A binder for this site must handle charge and nonpolar surface side by side. The target, a Syntaxin 6/10/61 N-terminal domain-containing protein from Collembola, presents helices on which acidic and basic side chains lie near a tryptophan and a hydrophobic patch. Covering nonpolar groups generally pays, but stripping water from a charge is costly unless it finds a partner.

Target sequence: MSLDDPFIVVKDEVCKALGRTRELFQHWSENCQGSNEVSEWVASQLRNGLRSLEWDLDDLEATLAIAKRQGLRDNKEISSRLNFIIKTRQEIQISIILWRNWEIKR

Starting nanobody: QVQLQESGGGLVQPGGSLRLSCAASGSTSSIKRMGWYRQDPGKGRELVALISLFGAIKYAGSVKGRFTISRDNAKNTVYLEMSSLKPEDTAVYYCNAVAFDLKTGEQNFWGQGTQVTVSS

Residues are numbered sequentially along each chain, not by an antibody scheme. All structures and effects on binding are computed estimates, untested by experiment.

## Trial 1

With R33L, S52R and E106S, the nanobody ranks far worse than the starting design, which remains the current lead. Originally, binder Arg33 lies against target Trp55, binder Ser52 hydrogen-bonds to target Asp59, and binder Glu106 hydrogen-bonds to the target's own Ser52. The variant cannot be placed reliably, so its contacts are unknown, and any of the replacements could be responsible.

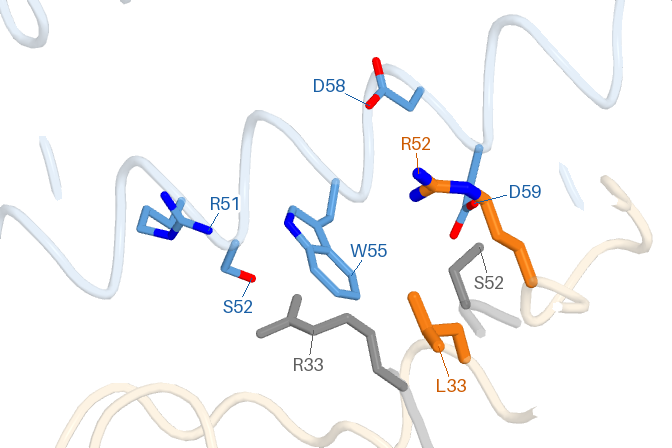
S52R and R33L near target Trp55 and Asp59, with old side chains gray, new ones orange and target residues blue. These views use one predicted model apiece and draw its polar contacts as dashes; some don't hold up in repeat predictions, and the text doesn't count them.

## Trial 2

R33Q, S52A and D101N together rank far lower. Glutamine removes the charge at binder position 33, and alanine removes the hydroxyl offered to target Asp59. Binder Asp101 only grazes target Arg20, making it a less obvious cause, though no dependable model settles this.

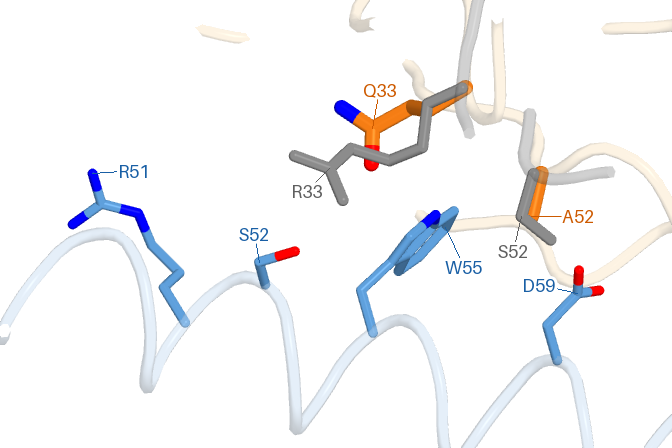
S52A and R33Q beside target Arg51, Ser52, Trp55 and Asp59.

## Trial 3

The combination K32N, L102Y and G105L is computed to be strongly unfavorable. In the current lead, Lys32 of CDR1 forms a salt bridge with target Asp56, and Leu102 of CDR3 rests on target Lys16. Neutral asparagine cannot keep that charge pair, a plausible cost, but the new arrangement is uncertain.

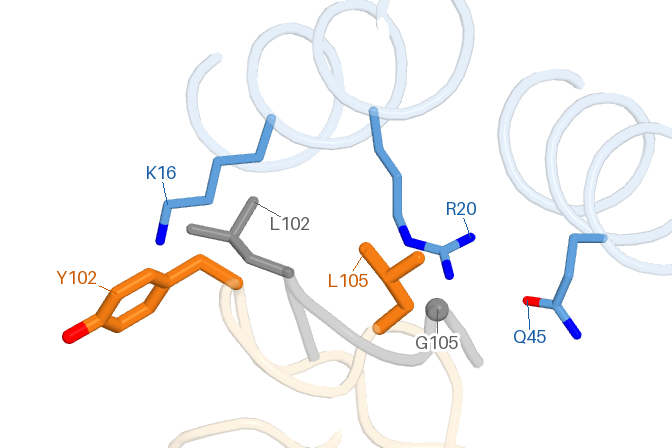
L102Y and G105L, overlaid on the earlier pose, with target Lys16, Arg20 and Gln45.

## Trial 4

Introducing K103E and T104F makes the design rank worse. Binder Lys103 hydrogen-bonds to target Arg20 through its backbone, which glutamate could also do, and binder Thr104 hardly reaches the target. These contacts do not explain the decline, and the variant has no trustworthy placement.

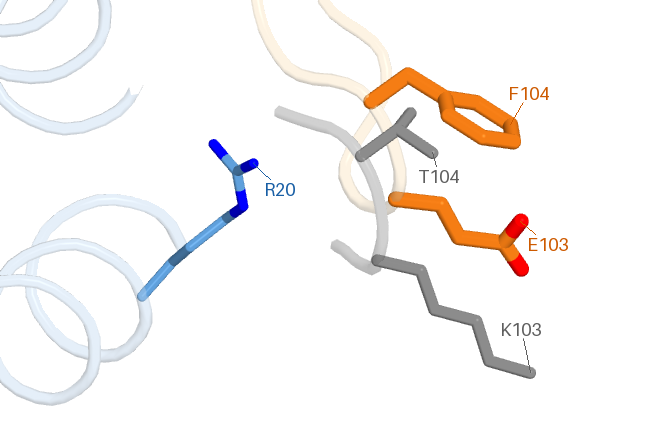
K103E and T104F near target Arg20.

## Trial 5

F54L with L102P ranks far worse. Binder Phe54, in CDR2, covers a largely nonpolar patch including target Pro6, Val9, Val10 and Thr63, which the smaller leucine may fill less well. Proline could also distort the binder backbone that bonds to target Arg20. Neither idea can be checked without a reliable complex.

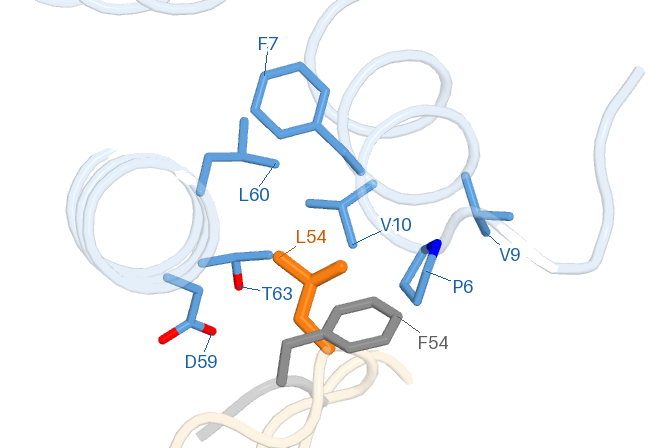
F54L among target Pro6, Val9, Val10, Asp59 and Thr63.

## Trial 6

A56P, K58R and L102I rank better, and all are carried into the current lead. Where binder Ala56 touched target Asp58, proline extends to Asp59 and Ala62 as well. Binder Arg58 keeps lysine's contact with target Trp55 and adds a salt bridge to target Asp58. Binder Ile102 loses the backbone bond to target Arg20 and only brushes Lys16.

Elsewhere, binder Arg33 gains a hydrogen bond to target Ser52 and a salt bridge to Asp56, and framework Leu47 meets target Trp55. Binder Ser52 gives up its Trp55 contact and its hydrogen bond to Asp59, while Phe54 leaves target Val9. Added charge pairing and packing probably outweigh the losses, but no single replacement can be credited.

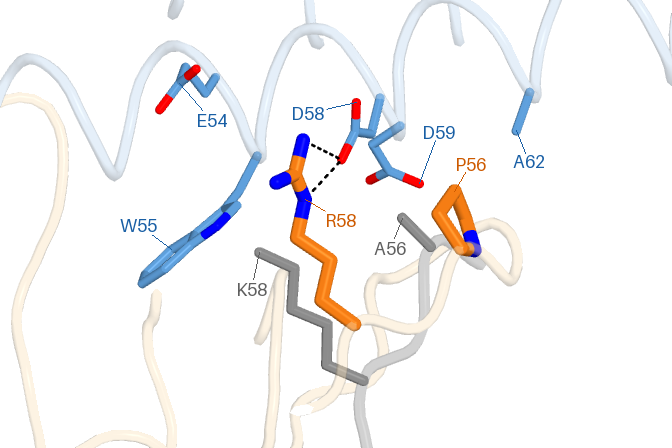
A56P and K58R with target Trp55, Asp58, Asp59 and Ala62.

## Trial 7

L50F, F54S and G55N are computed to be highly unfavorable. In the current lead, Leu50 sits on target Trp55, and Phe54 spans target Pro6, Val10, Thr63 and Ile66. Small, polar serine seems a poor match for that patch, although the unresolved pose leaves crowding by the other replacements possible too.

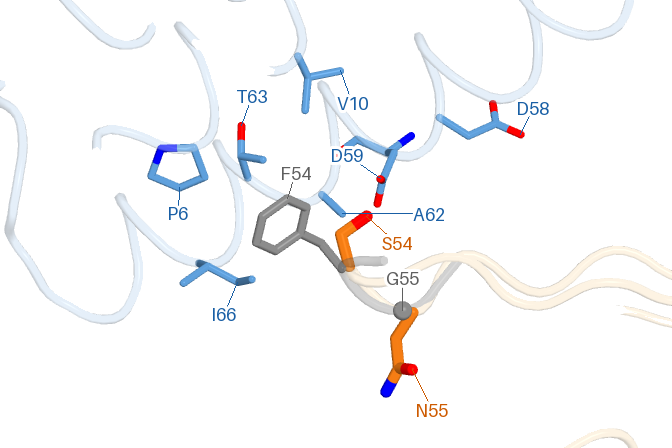
F54S and G55N, overlaid on the earlier pose, near target Pro6, Val10, Asp59 and Ile66.

## Trial 8

The pair K32R and F54L ranks far lower. Arginine retains the charge that pairs with target Asp56, and leucine remains hydrophobic, yet no convincing complex emerges. Shape, beyond chemical class, apparently matters at one or both positions.

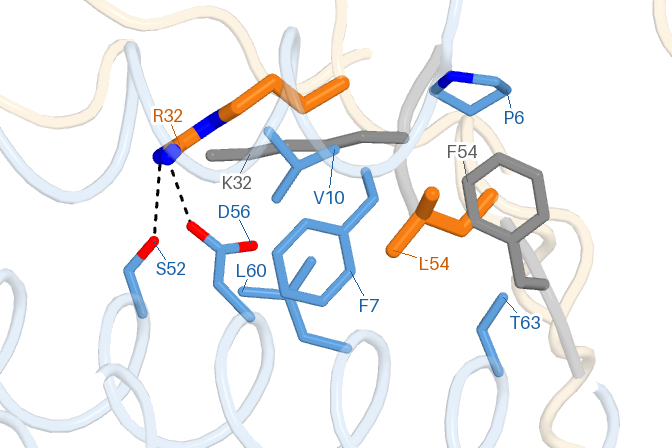
F54L and K32R with target Pro6, Val10, Asp56 and Thr63.

## Trial 9

A variant carrying R33D, S52T and I102L ranks far worse. Binder Arg33 pairs with target Asp56, so aspartate could turn attraction into repulsion, whereas I102L merely restores the starting residue. This is an inference from the old contacts, since the new ones cannot be assigned.

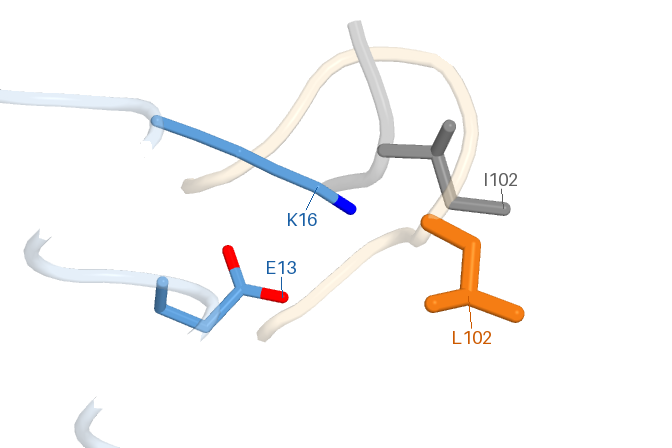
I102L, overlaid on the earlier pose, beside target Glu13 and Lys16.

## Trial 10

L53R and G105P are computed to be favorable, and both join the current lead. Binder Leu53 contributed a backbone hydrogen bond to target Asp59; arginine instead forms salt bridges with target Glu13 and Asp59, its long cationic side chain reaching between the acids. Binder Gly105 made only glancing contact, while proline rests on target Ala17 and Arg20 and may stiffen CDR3. Either replacement, or both, could supply the gain.

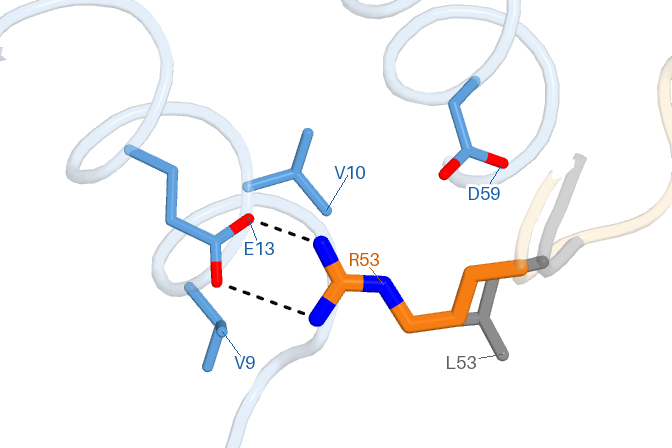
L53R with target Val9, Val10, Glu13 and Asp59.

## Trial 11

S52N, F100H and P105Y leave the ranking about the same and are not kept. Binder Asn52 adds a hydrogen bond to the backbone of target Trp55. His100 keeps phenylalanine's contact with target Glu13 but loses Lys16, and Tyr105 trades packing on target Arg20 for hydrogen bonds to target Ser52 and Asp56. Meanwhile, binder Arg53 loses its bridge to Asp59, and binder Arg58 approaches the like-charged target Arg89. Gains and losses appear to cancel.

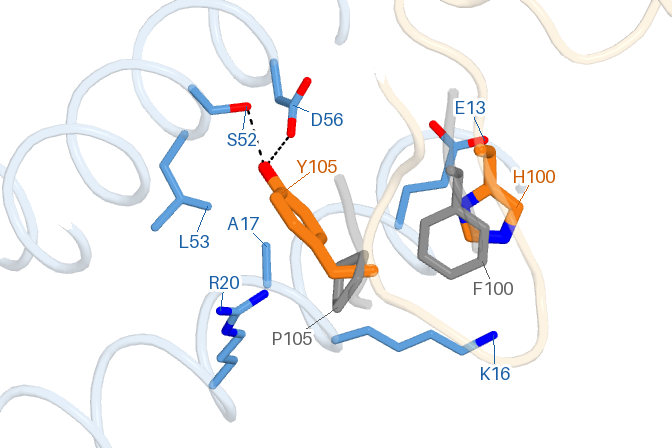
P105Y and F100H near target Glu13, Lys16, Ala17, Ser52 and Asp56.

## Trial 12

With R33S, P56H and R58Y, the design ranks far lower. Both binder arginines lie on target Trp55 while pairing with an aspartate, and neither serine nor tyrosine supplies their charge. Histidine may also fit poorly where binder Pro56 meets the helix, but the variant's geometry is too uncertain to tell.

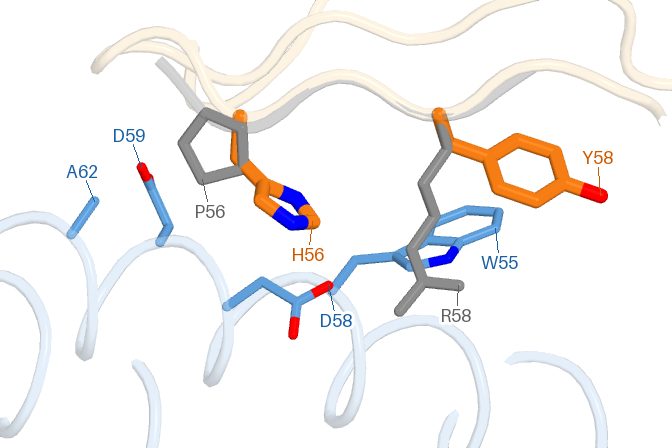
P56H and R58Y, overlaid on the earlier pose, with target Trp55, Asp58, Asp59 and Ala62.

## Trial 13

G55K plus E106L is computed to be strongly unfavorable. Binder Lys55, like glycine before it, only skims target Asp59, so its charge earns no salt bridge. Leu106 loses glutamate's hydrogen bond to target Ser52 and finds no lasting contact. The nanobody also shifts, separating its Ser52 from target Asp59 and its Pro56 from target Asp58, which probably adds to the cost.

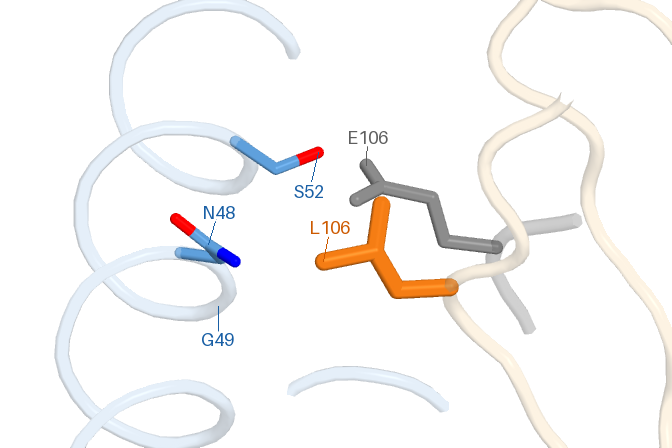
E106L near target Asn48, Gly49 and Ser52.

## Trial 14

L50Y, F54L and R58H rank far worse. Binder Leu50 and Arg58 both contact target Trp55, and histidine, shorter and mostly neutral, is unlikely to preserve the bridge to target Asp58. The ring at binder position 54 is lost as well. With no credible pose, these possible costs cannot be separated.

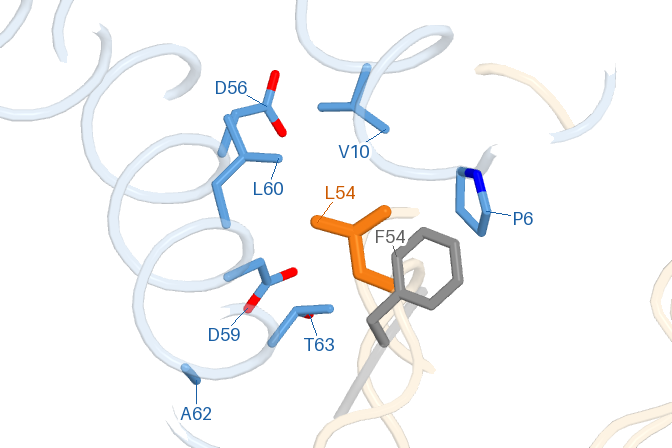
F54L beside target Pro6, Val10, Asp59 and Thr63.

## Trial 15

F54Y and T104K rank about level with the current lead, which is retained. Binder Tyr54 reproduces phenylalanine's packing and its backbone bond to target Asp59, supporting the idea that this patch suits an aromatic ring. Neither residue at binder position 104 steadily engages the target. Binder Arg53 loses its bridge to Asp59, Pro105 leaves target Ala17, and Glu106 nears the like-charged target Asp56, all with little net effect.

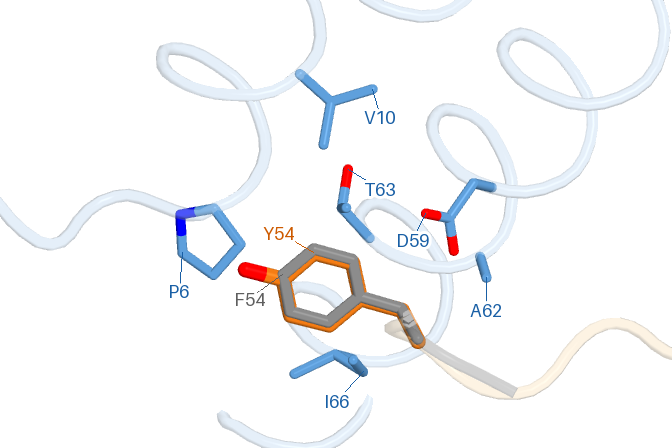
F54Y among target Pro6, Val10, Asp59, Thr63 and Ile66.

## Trial 16

Combining K32W and G55H ranks far lower. Tryptophan cannot replace the salt bridge from binder Lys32 to target Asp56, and histidine may strain CDR2 where glycine allows a tight backbone turn. Both explanations are tentative, as the variant cannot be positioned with confidence.

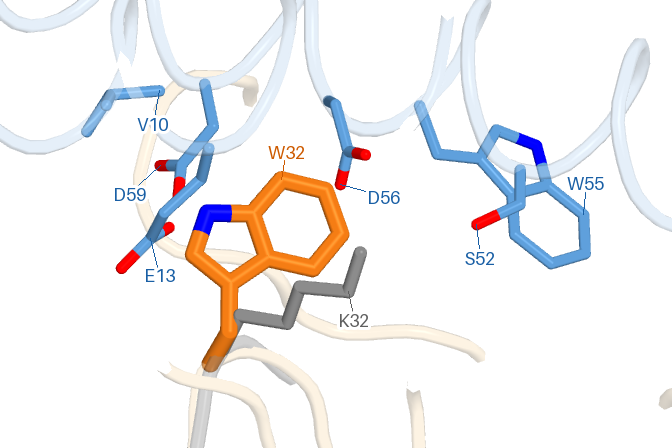
K32W, overlaid on the earlier pose, near target Ser52, Trp55, Asp56 and Asp59.

## The resulting design

The best design comes from trial 10 and carries L53R, A56P, K58R, L102I and G105P. It ranks far better than the start, and its interface is predicted with moderate confidence.

Final sequence: QVQLQESGGGLVQPGGSLRLSCAASGSTSSIKRMGWYRQDPGKGRELVALISRFGPIRYAGSVKGRFTISRDNAKNTVYLEMSSLKPEDTAVYYCNAVAFDIKTPEQNFWGQGTQVTVSS

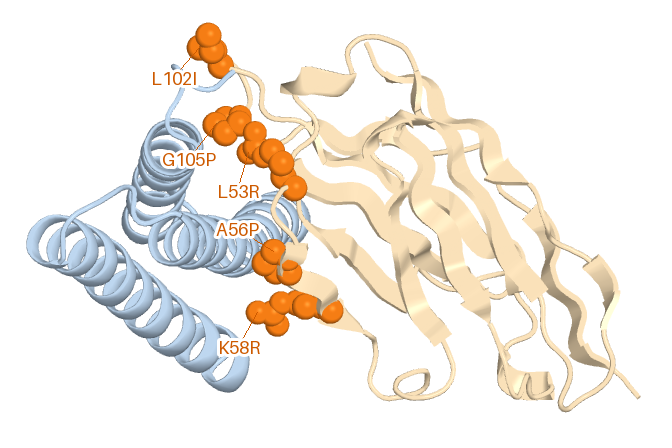
The whole final complex, with the target pale blue, the binder pale orange and side chains that differ from the start as orange spheres.

## What this target wants

The predictions favor positive side chains placed to meet the target's acids: binder Lys32 and Arg33 at Asp56, Arg53 between Glu13 and Asp59, and Arg58 at Asp58. They also favor covering target Trp55 with binder Leu47, Leu50, Arg33 and Arg58, and setting phenylalanine or tyrosine at position 54 against target Pro6, Val10, Thr63 and Ile66. Binder prolines at 56 and 105 add compact packing, while Phe100 rests on target Glu13 and Lys16 and Glu106 hydrogen-bonds to target Ser52.

The predictions disfavor designs that replace binder Lys32, Arg33, Leu50 or Glu106, remove the charge at 58 or the ring at 54, or enlarge Gly55. Every trial changes several residues at once, so these preferences are inferred from combinations, and they are best supported where the same pattern recurs, as at positions 32, 33, 54 and 55.